A surface crowded with arginine and lysine poses an awkward problem for a binder. These long, flexible side chains offer charged tips for salt bridges and aliphatic stems for packing, while water competes for every polar contact. The site studied here, on the ribonuclease P protein component from Actinomycetes, set such residues around a few hydrophobic ones. All structures were computed, and every verdict rested on a prediction about the interface rather than on a measured affinity.

Target sequence: MLPARHRMRRAADFERAVRRGARGGRGSLVVHVADDPVEGGTPLVGLVVSKAVGNAVVRNRVKRRLRAVVSHRIDQLPSGGRLVVRALPGSGEAGSAELARDFEGAFATARRRLARTGRSTRHVPGCAAGAADVHGAETSDARPGQ

Starting design, a 69-residue minibinder with three helices: SLEEIGRRLARAWEAYWDALDAPESRGEAEEAWSTIGRAIRALRESGDPRGRELLEEFEAYISDYDEDQ

Modelled complex:
Amino acid sequence: MLPARHRMRRAADFERAVRRGARGGRGSLVVHVADDPVEGGTPLVGLVVSKAVGNAVVRNRVKRRLRAVVSHRIDQLPSGGRLVVRALPGSGEAGSAELARDFEGAFATARRRLARTGRSTRHVPGCAAGAADVHGAETSDARPGQ
Amino acid sequence: SLEEIGRRLARAWEAYWDALDAPESRGEAEEAWSTIGRAIRALRESGDPRGRELLEEFEAYISDYDEDQ
């Protein structure tokens, strides 16, 4: 189970993880991780199950399995982290143990890439300080499609 | 109407994720995300309580909060 306080509700948070975070993939899962301290210490998780995975029954089963997998690893997310897990075709046929292994591999890759990529522009800004430097970006829940 | 905007938002959300997985669909994913942003802004800034209700329904939908309830 994934407690409500960890559930991602804002489209802008999905966008930050997907467009500004680091990606890792394994098997039928793709994981995006962004390190965003704006929300403080509570990490947020979003789940997206592709329609190509199957009908609603299959997709809900995959979502339930992924919620369980992520809940066992929530304490490994960075403080204020944003995690989006995307299930692709093939995940509807995967058992819980296979999804857990795929998640762990994808997550490890994404975290490694995040650590390496996030260091390249420390000062510009404001990569740490938060809103002050990039206010122009504003409330930009519209980043990718804006 | 606000209801049409809410329906467009939900459709654009699904279109975004479908297009994101297909390499040849980058333009479609960007258009879908732009539609998502405009729809959210229109609901939020409508000045009508119905706009906020529709936005809350969308947020519940994408968080998996109510889908089995």

Residues below belong to the binder unless marked as the target's. On helix 1, W13 lay against target A11 and F14, W17 covered target F14, V18, V48 and R86, and D21 formed a salt bridge with target R86. On helix 3, E59 paired with target R9 and R10, and I62 rested on target R9 and F14. In the tail that followed, D64 paired with target K63 and R67, and E67 with target R67.

Round 1 tested R41E/Y65F/E67L. Of the two, the starting design and this variant, neither was the better predicted binder. R41 on helix 2 and Y65 in the tail gave up only glancing contacts, while E67L removed the salt bridge to target R67. The binder shifted, and the backbone hydrogen bond involving D64 moved from target R7 to target R67, perhaps offsetting the loss. The starting design remained the current lead.

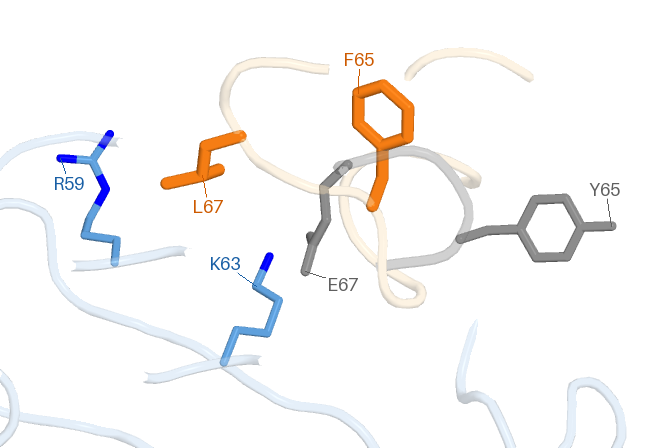
Y65F and E67L with target R59 and K63, showing old side chains in gray, new ones in orange and target residues in blue. In every panel, a dashed line is a polar contact in that particular model; some don't hold up in repeat predictions, and the text doesn't count them.

Round 2 tested W17F/D21N on helix 1. It seemed that the pair left predicted affinity for the target higher. The smaller F17 let go of target F14 but kept target V18, V48 and R86, and N21 met target R86 with a hydrogen bond in place of the salt bridge. Nearby, E14 gained a salt bridge to target K51, and Y16 settled against target V18 and R19. The helix may have seated more snugly, though neither mutation could be credited alone. This variant became the current lead.

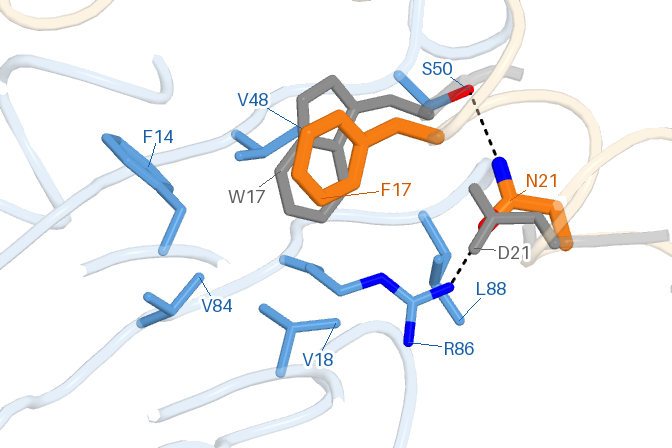
W17F and D21N among target F14, V18, V48 and R86.

Round 3 introduced S25P/L54H. Against the target, this made for a far worse predicted binder. Neither S25, in the loop after helix 1, nor L54 on helix 3 had held a lasting contact, so the interface did not explain why the variant could not be placed reliably. A proline restricting the loop, or a polar histidine replacing leucine, might have disturbed the fold. Both were dropped.

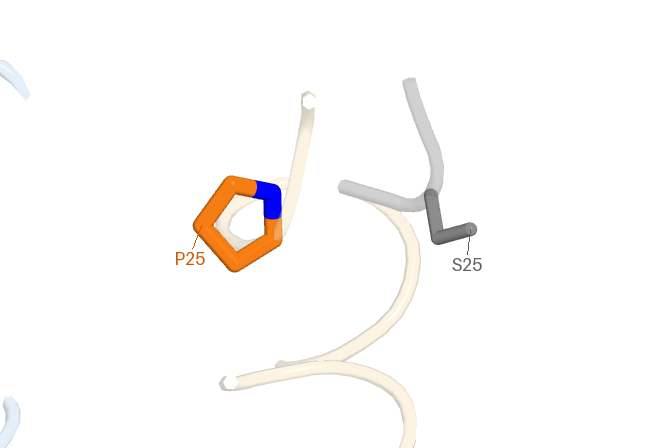
S25P, with no target residue near enough to draw.

In round 4, I62A/Y65F appeared to render the binder far less potent in predicted binding than the current lead. I62 had lain against target R9 and F14, and Y65 against target R7, but the variant had no dependable binding mode. Alanine would fill much less of the isoleucine's space, and phenylalanine would lack the tyrosine hydroxyl. The round did not separate these effects, and the lead stood.

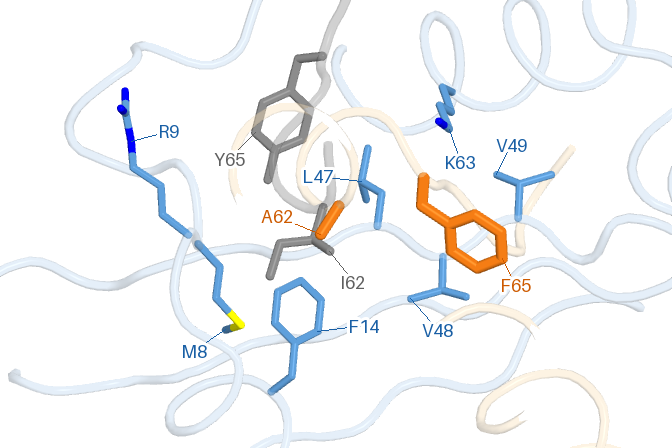
I62A and Y65F near target M8, R9, F14 and L47.

Round 5 added R26N/E59Y/Y65I, which was predicted to make binding much weaker. R26 on helix 2 had no regular partner, but E59Y removed the charge that paired with target R10, and Y65I took away the ring beside target R7. Either loss could have mattered; the modelled complex was too uncertain to tell. None of the three was kept.

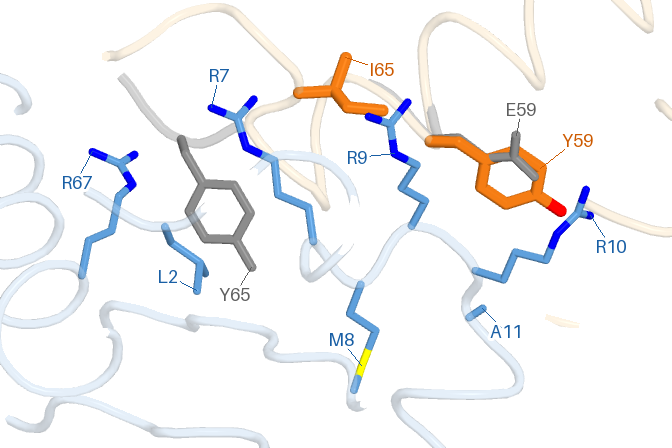
E59Y and Y65I with target R7, R9 and R10.

Round 6 tried E14W/F17Q/Y65W. Between the current lead and this variant, the better predicted binder was the lead, by a wide margin. No trustworthy arrangement emerged, so the reasons were conjectural. Tryptophan could not reproduce the salt bridge from E14 to target K51, glutamine put a polar amide where F17 had covered target V18 and V48, and W65 needed more room near target R7.

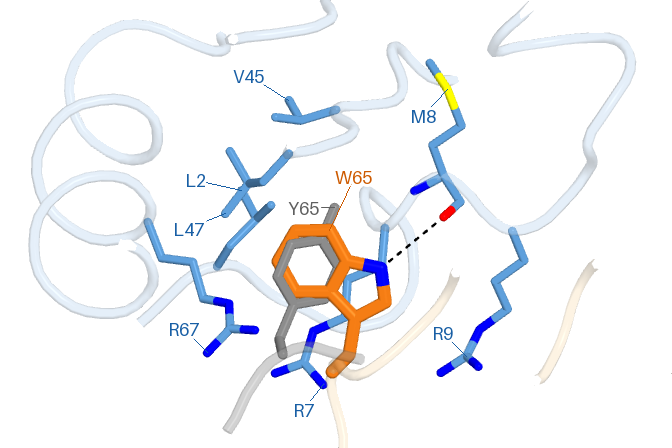
Y65W near target L2, R7, L47 and R67.

Round 7 brought W13F/D66G, which seemed to leave computed affinity much lower. W13 had spanned target A11 and F14, whereas D66 in the tail had no stable contact. The variant found no convincing position on the target. A smaller ring may have covered the patch poorly, or glycine may have loosened the tail. The lead was unchanged.

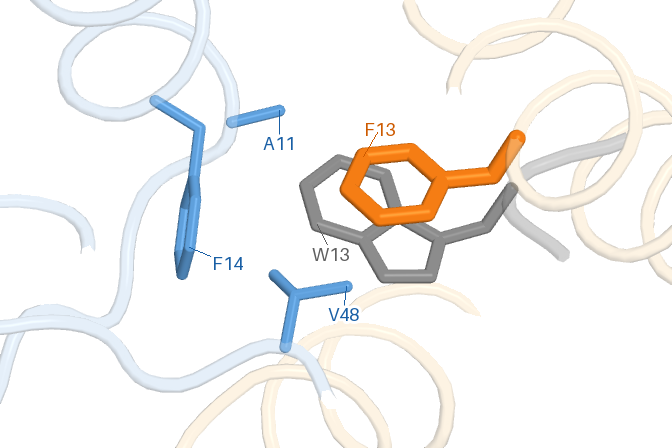
W13F beside target A11, F14 and V48.

Round 8 combined F17D/E30Y/I62N, making for a far worse modelled binder against the target. Two hydrophobic contacts were replaced with polar groups: F17 on target V18, V48 and R86, and I62 on target R9 and F14. On helix 2, E30 lost the charge it had offered target R19. The variant's placement was unresolved, plausibly because aspartate and asparagine are costly to strip of water against nonpolar surfaces. It was set aside.

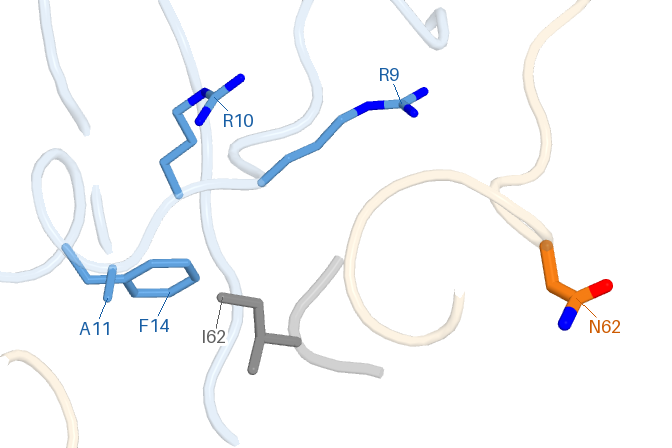
I62N with target R9, R10, A11 and F14.

In round 9, S63A/D64N/Y65F appeared to render the binder more potent in predicted binding than the current lead. At the end of helix 3, A63 lay against target R9 as serine had, and F65 kept the tyrosine's contact with target R7. D64 had by now only grazed target K63 and R67, and N64 grazed just target K63. E59 gained packing against target R9. Less polar side chains may have suited the arginine stems, but the contacts changed little and singled out no mutation. All three passed into the current lead.

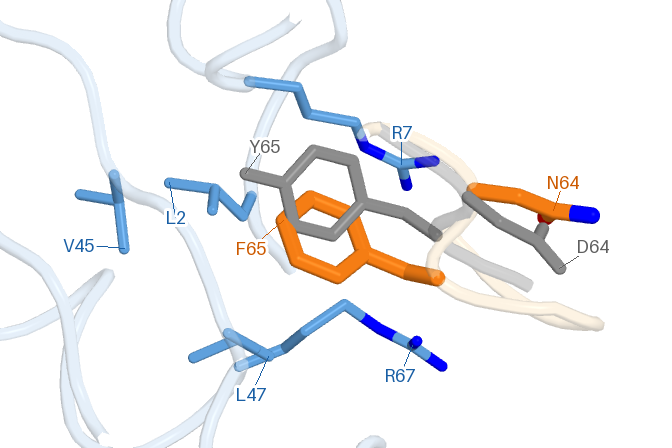
D64N and Y65F with target L2, R7, L47 and R67.

Round 10 added R44K/D68N, and binding was predicted to be about the same. Position 44 on helix 2 engaged the target with neither side chain, while position 68 in the tail exchanged a faint contact with target R64 for one with target N60. Little seemed to be at stake at either position, and the lead was retained.

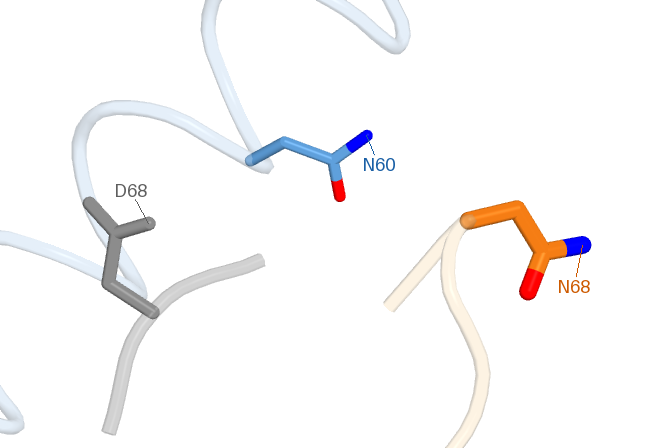
D68N and target N60.

Round 11 examined W13F/N21D/D68N. Of the variant and the current lead, the lead was by far the better predicted binder. F13 still met target F14 but no longer reached target A11, and N68 held no contact. D21 restored the salt bridge to target R86, yet the binder moved and the backbone hydrogen bond between L20 and target R86 disappeared. The extra charge pair apparently did not make up for these losses.

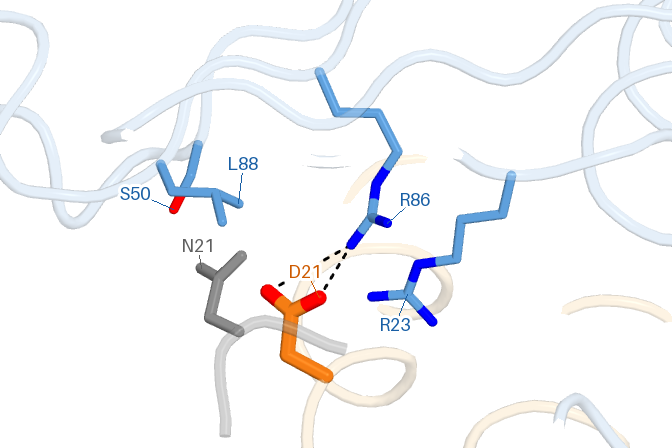
N21D with target R23, S50, R86 and L88.

Round 12 paired I62A/D68N, and it seemed that this left predicted affinity far lower. The complex could not be modelled with confidence. D68 had only brushed target R64, and its replacement had been tolerated in round 10, so suspicion fell on the loss of isoleucine packing against target R9 and F14. That reading also fitted round 4. The lead stayed.

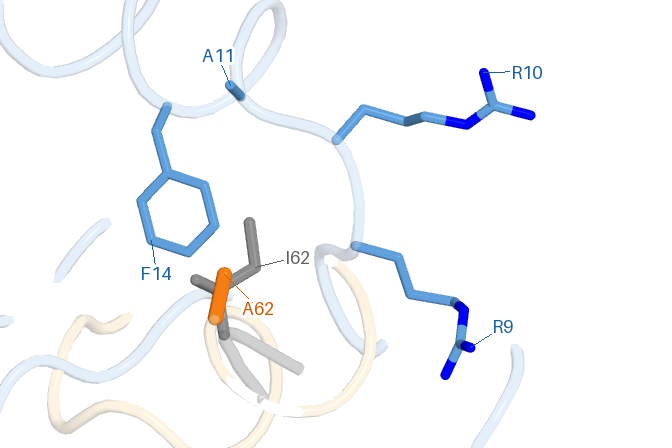
I62A beside target R9, R10, A11 and F14.

Round 13 tested A42I/D68N. Against the target, it made for an essentially unchanged predicted binder. Position 42 on helix 2 stayed out of the interface despite the added bulk, and N68 lost the aspartate's slight contact with target R64. This supported the view that position 68 contributed little. Neither mutation was carried forward.

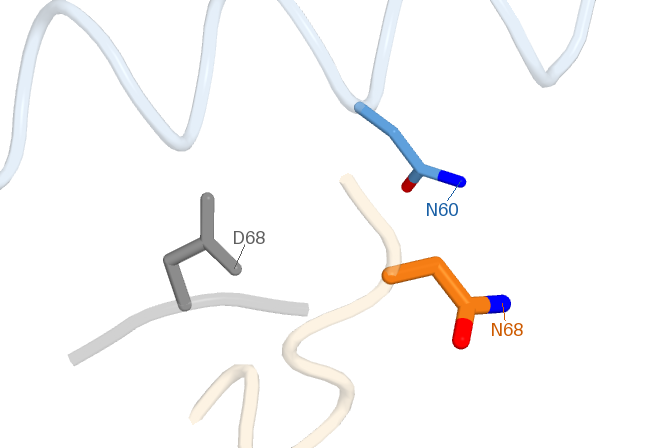
D68N shown with target N60.

In round 14, N21D/I62A/D66G appeared to render the binder less potent in predicted binding than the current lead. D21 formed salt bridges with target R23 and R86, A62 kept target F14 but lost target R9, and position 66 skimmed target K63 instead of target R67. The binder shifted, again losing the backbone hydrogen bond between L20 and target R86. Reduced packing at position 62 was a plausible cause, although the contacts did not establish why the setback was milder than in the other I62A variants. The lead was kept.

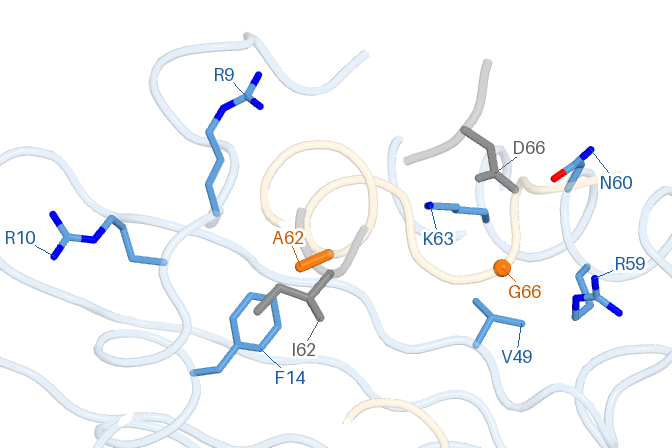
I62A and D66G with target R9, F14, N60 and K63.

Round 15 added W13F/N21D, which was computed to make binding much weaker. In a shifted complex, F13 touched target F14 and V48 but left target A11, F17 picked up target F14, and D21 paired with target R23 and R86. Meanwhile Y16 came off target R19, and L20 lost its backbone hydrogen bond with target R86. The new contacts seemed a poor exchange for the old. This pair sufficed for a large predicted loss without D68N, and it was discarded.

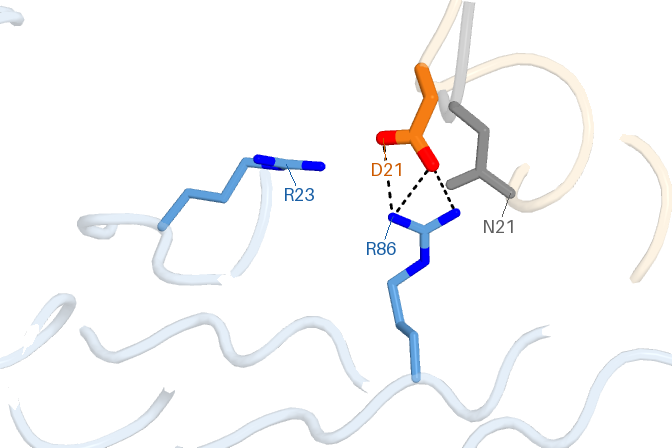
N21D with target R23 and R86.

Round 16 tried W13F/A60E/D68N. Of the two designs, the current lead was much the better predicted binder. On helix 3, E60 turned a marginal contact with target R9 into a salt bridge, but F13 again lost target A11. As the binder moved, F17 traded target V18 for target F14, N21 gained a hydrogen bond to target S50, I62 reached target A11, and E59 stopped packing against target R9. W13F was never tested alone, but its presence in four large setbacks suggested that the full indole ring mattered.

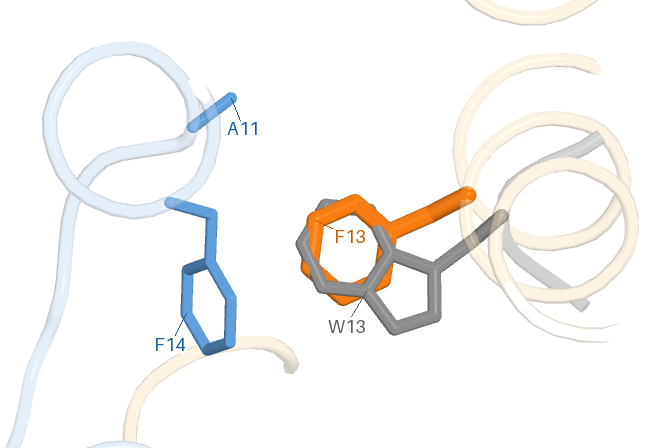
W13F with target A11 and F14.

The best design overall came from round 9 and carried W17F/D21N/S63A/D64N/Y65F. It was predicted to bind better than the start, with a confidently modelled interface.

Final sequence: SLEEIGRRLARAWEAYFDALNAPESRGEAEEAWSTIGRAIRALRESGDPRGRELLEEFEAYIANFDEDQ

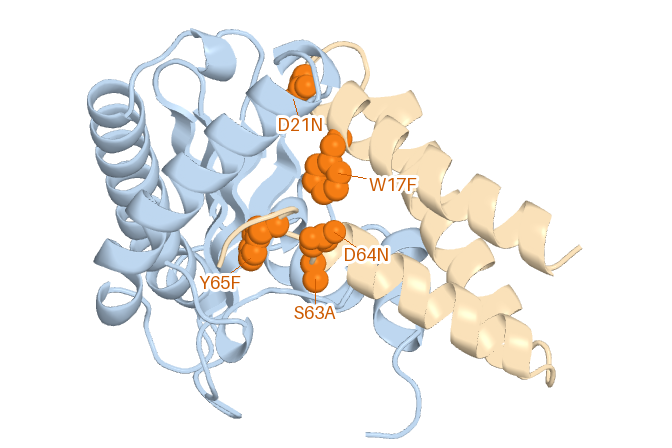
The whole final complex, with the target in pale blue, the binder in pale orange and the side chains of W17F/D21N/S63A/D64N/Y65F as orange spheres.

Taken together, the predictions favored hydrophobic packing bordered by well-placed polar groups. They favored tryptophan at position 13 across target A11 and F14, and a bulky aliphatic residue, isoleucine, at 62 against target R9 and F14. Phenylalanine at 17 over target V18 and V48 was preferred together with a neutral amide at 21 facing target R86, and A63, N64 and F65 were preferred as a group, with A63 on target R9 and F65 on target R7. Y16, L20 and W33 supplied further packing, while E14, E30 and E59 paired with target K51, R19 and R10, respectively. Positions 42, 44 and 68 tolerated the mutations tried. The changes to avoid, all inferred from combined mutations, were shrinking 13 or 62, making 17 or 62 polar, and risking the fold away from the interface. Basic as this target was, the predictions did not favor extra salt bridges that came with a displaced binder and lost packing.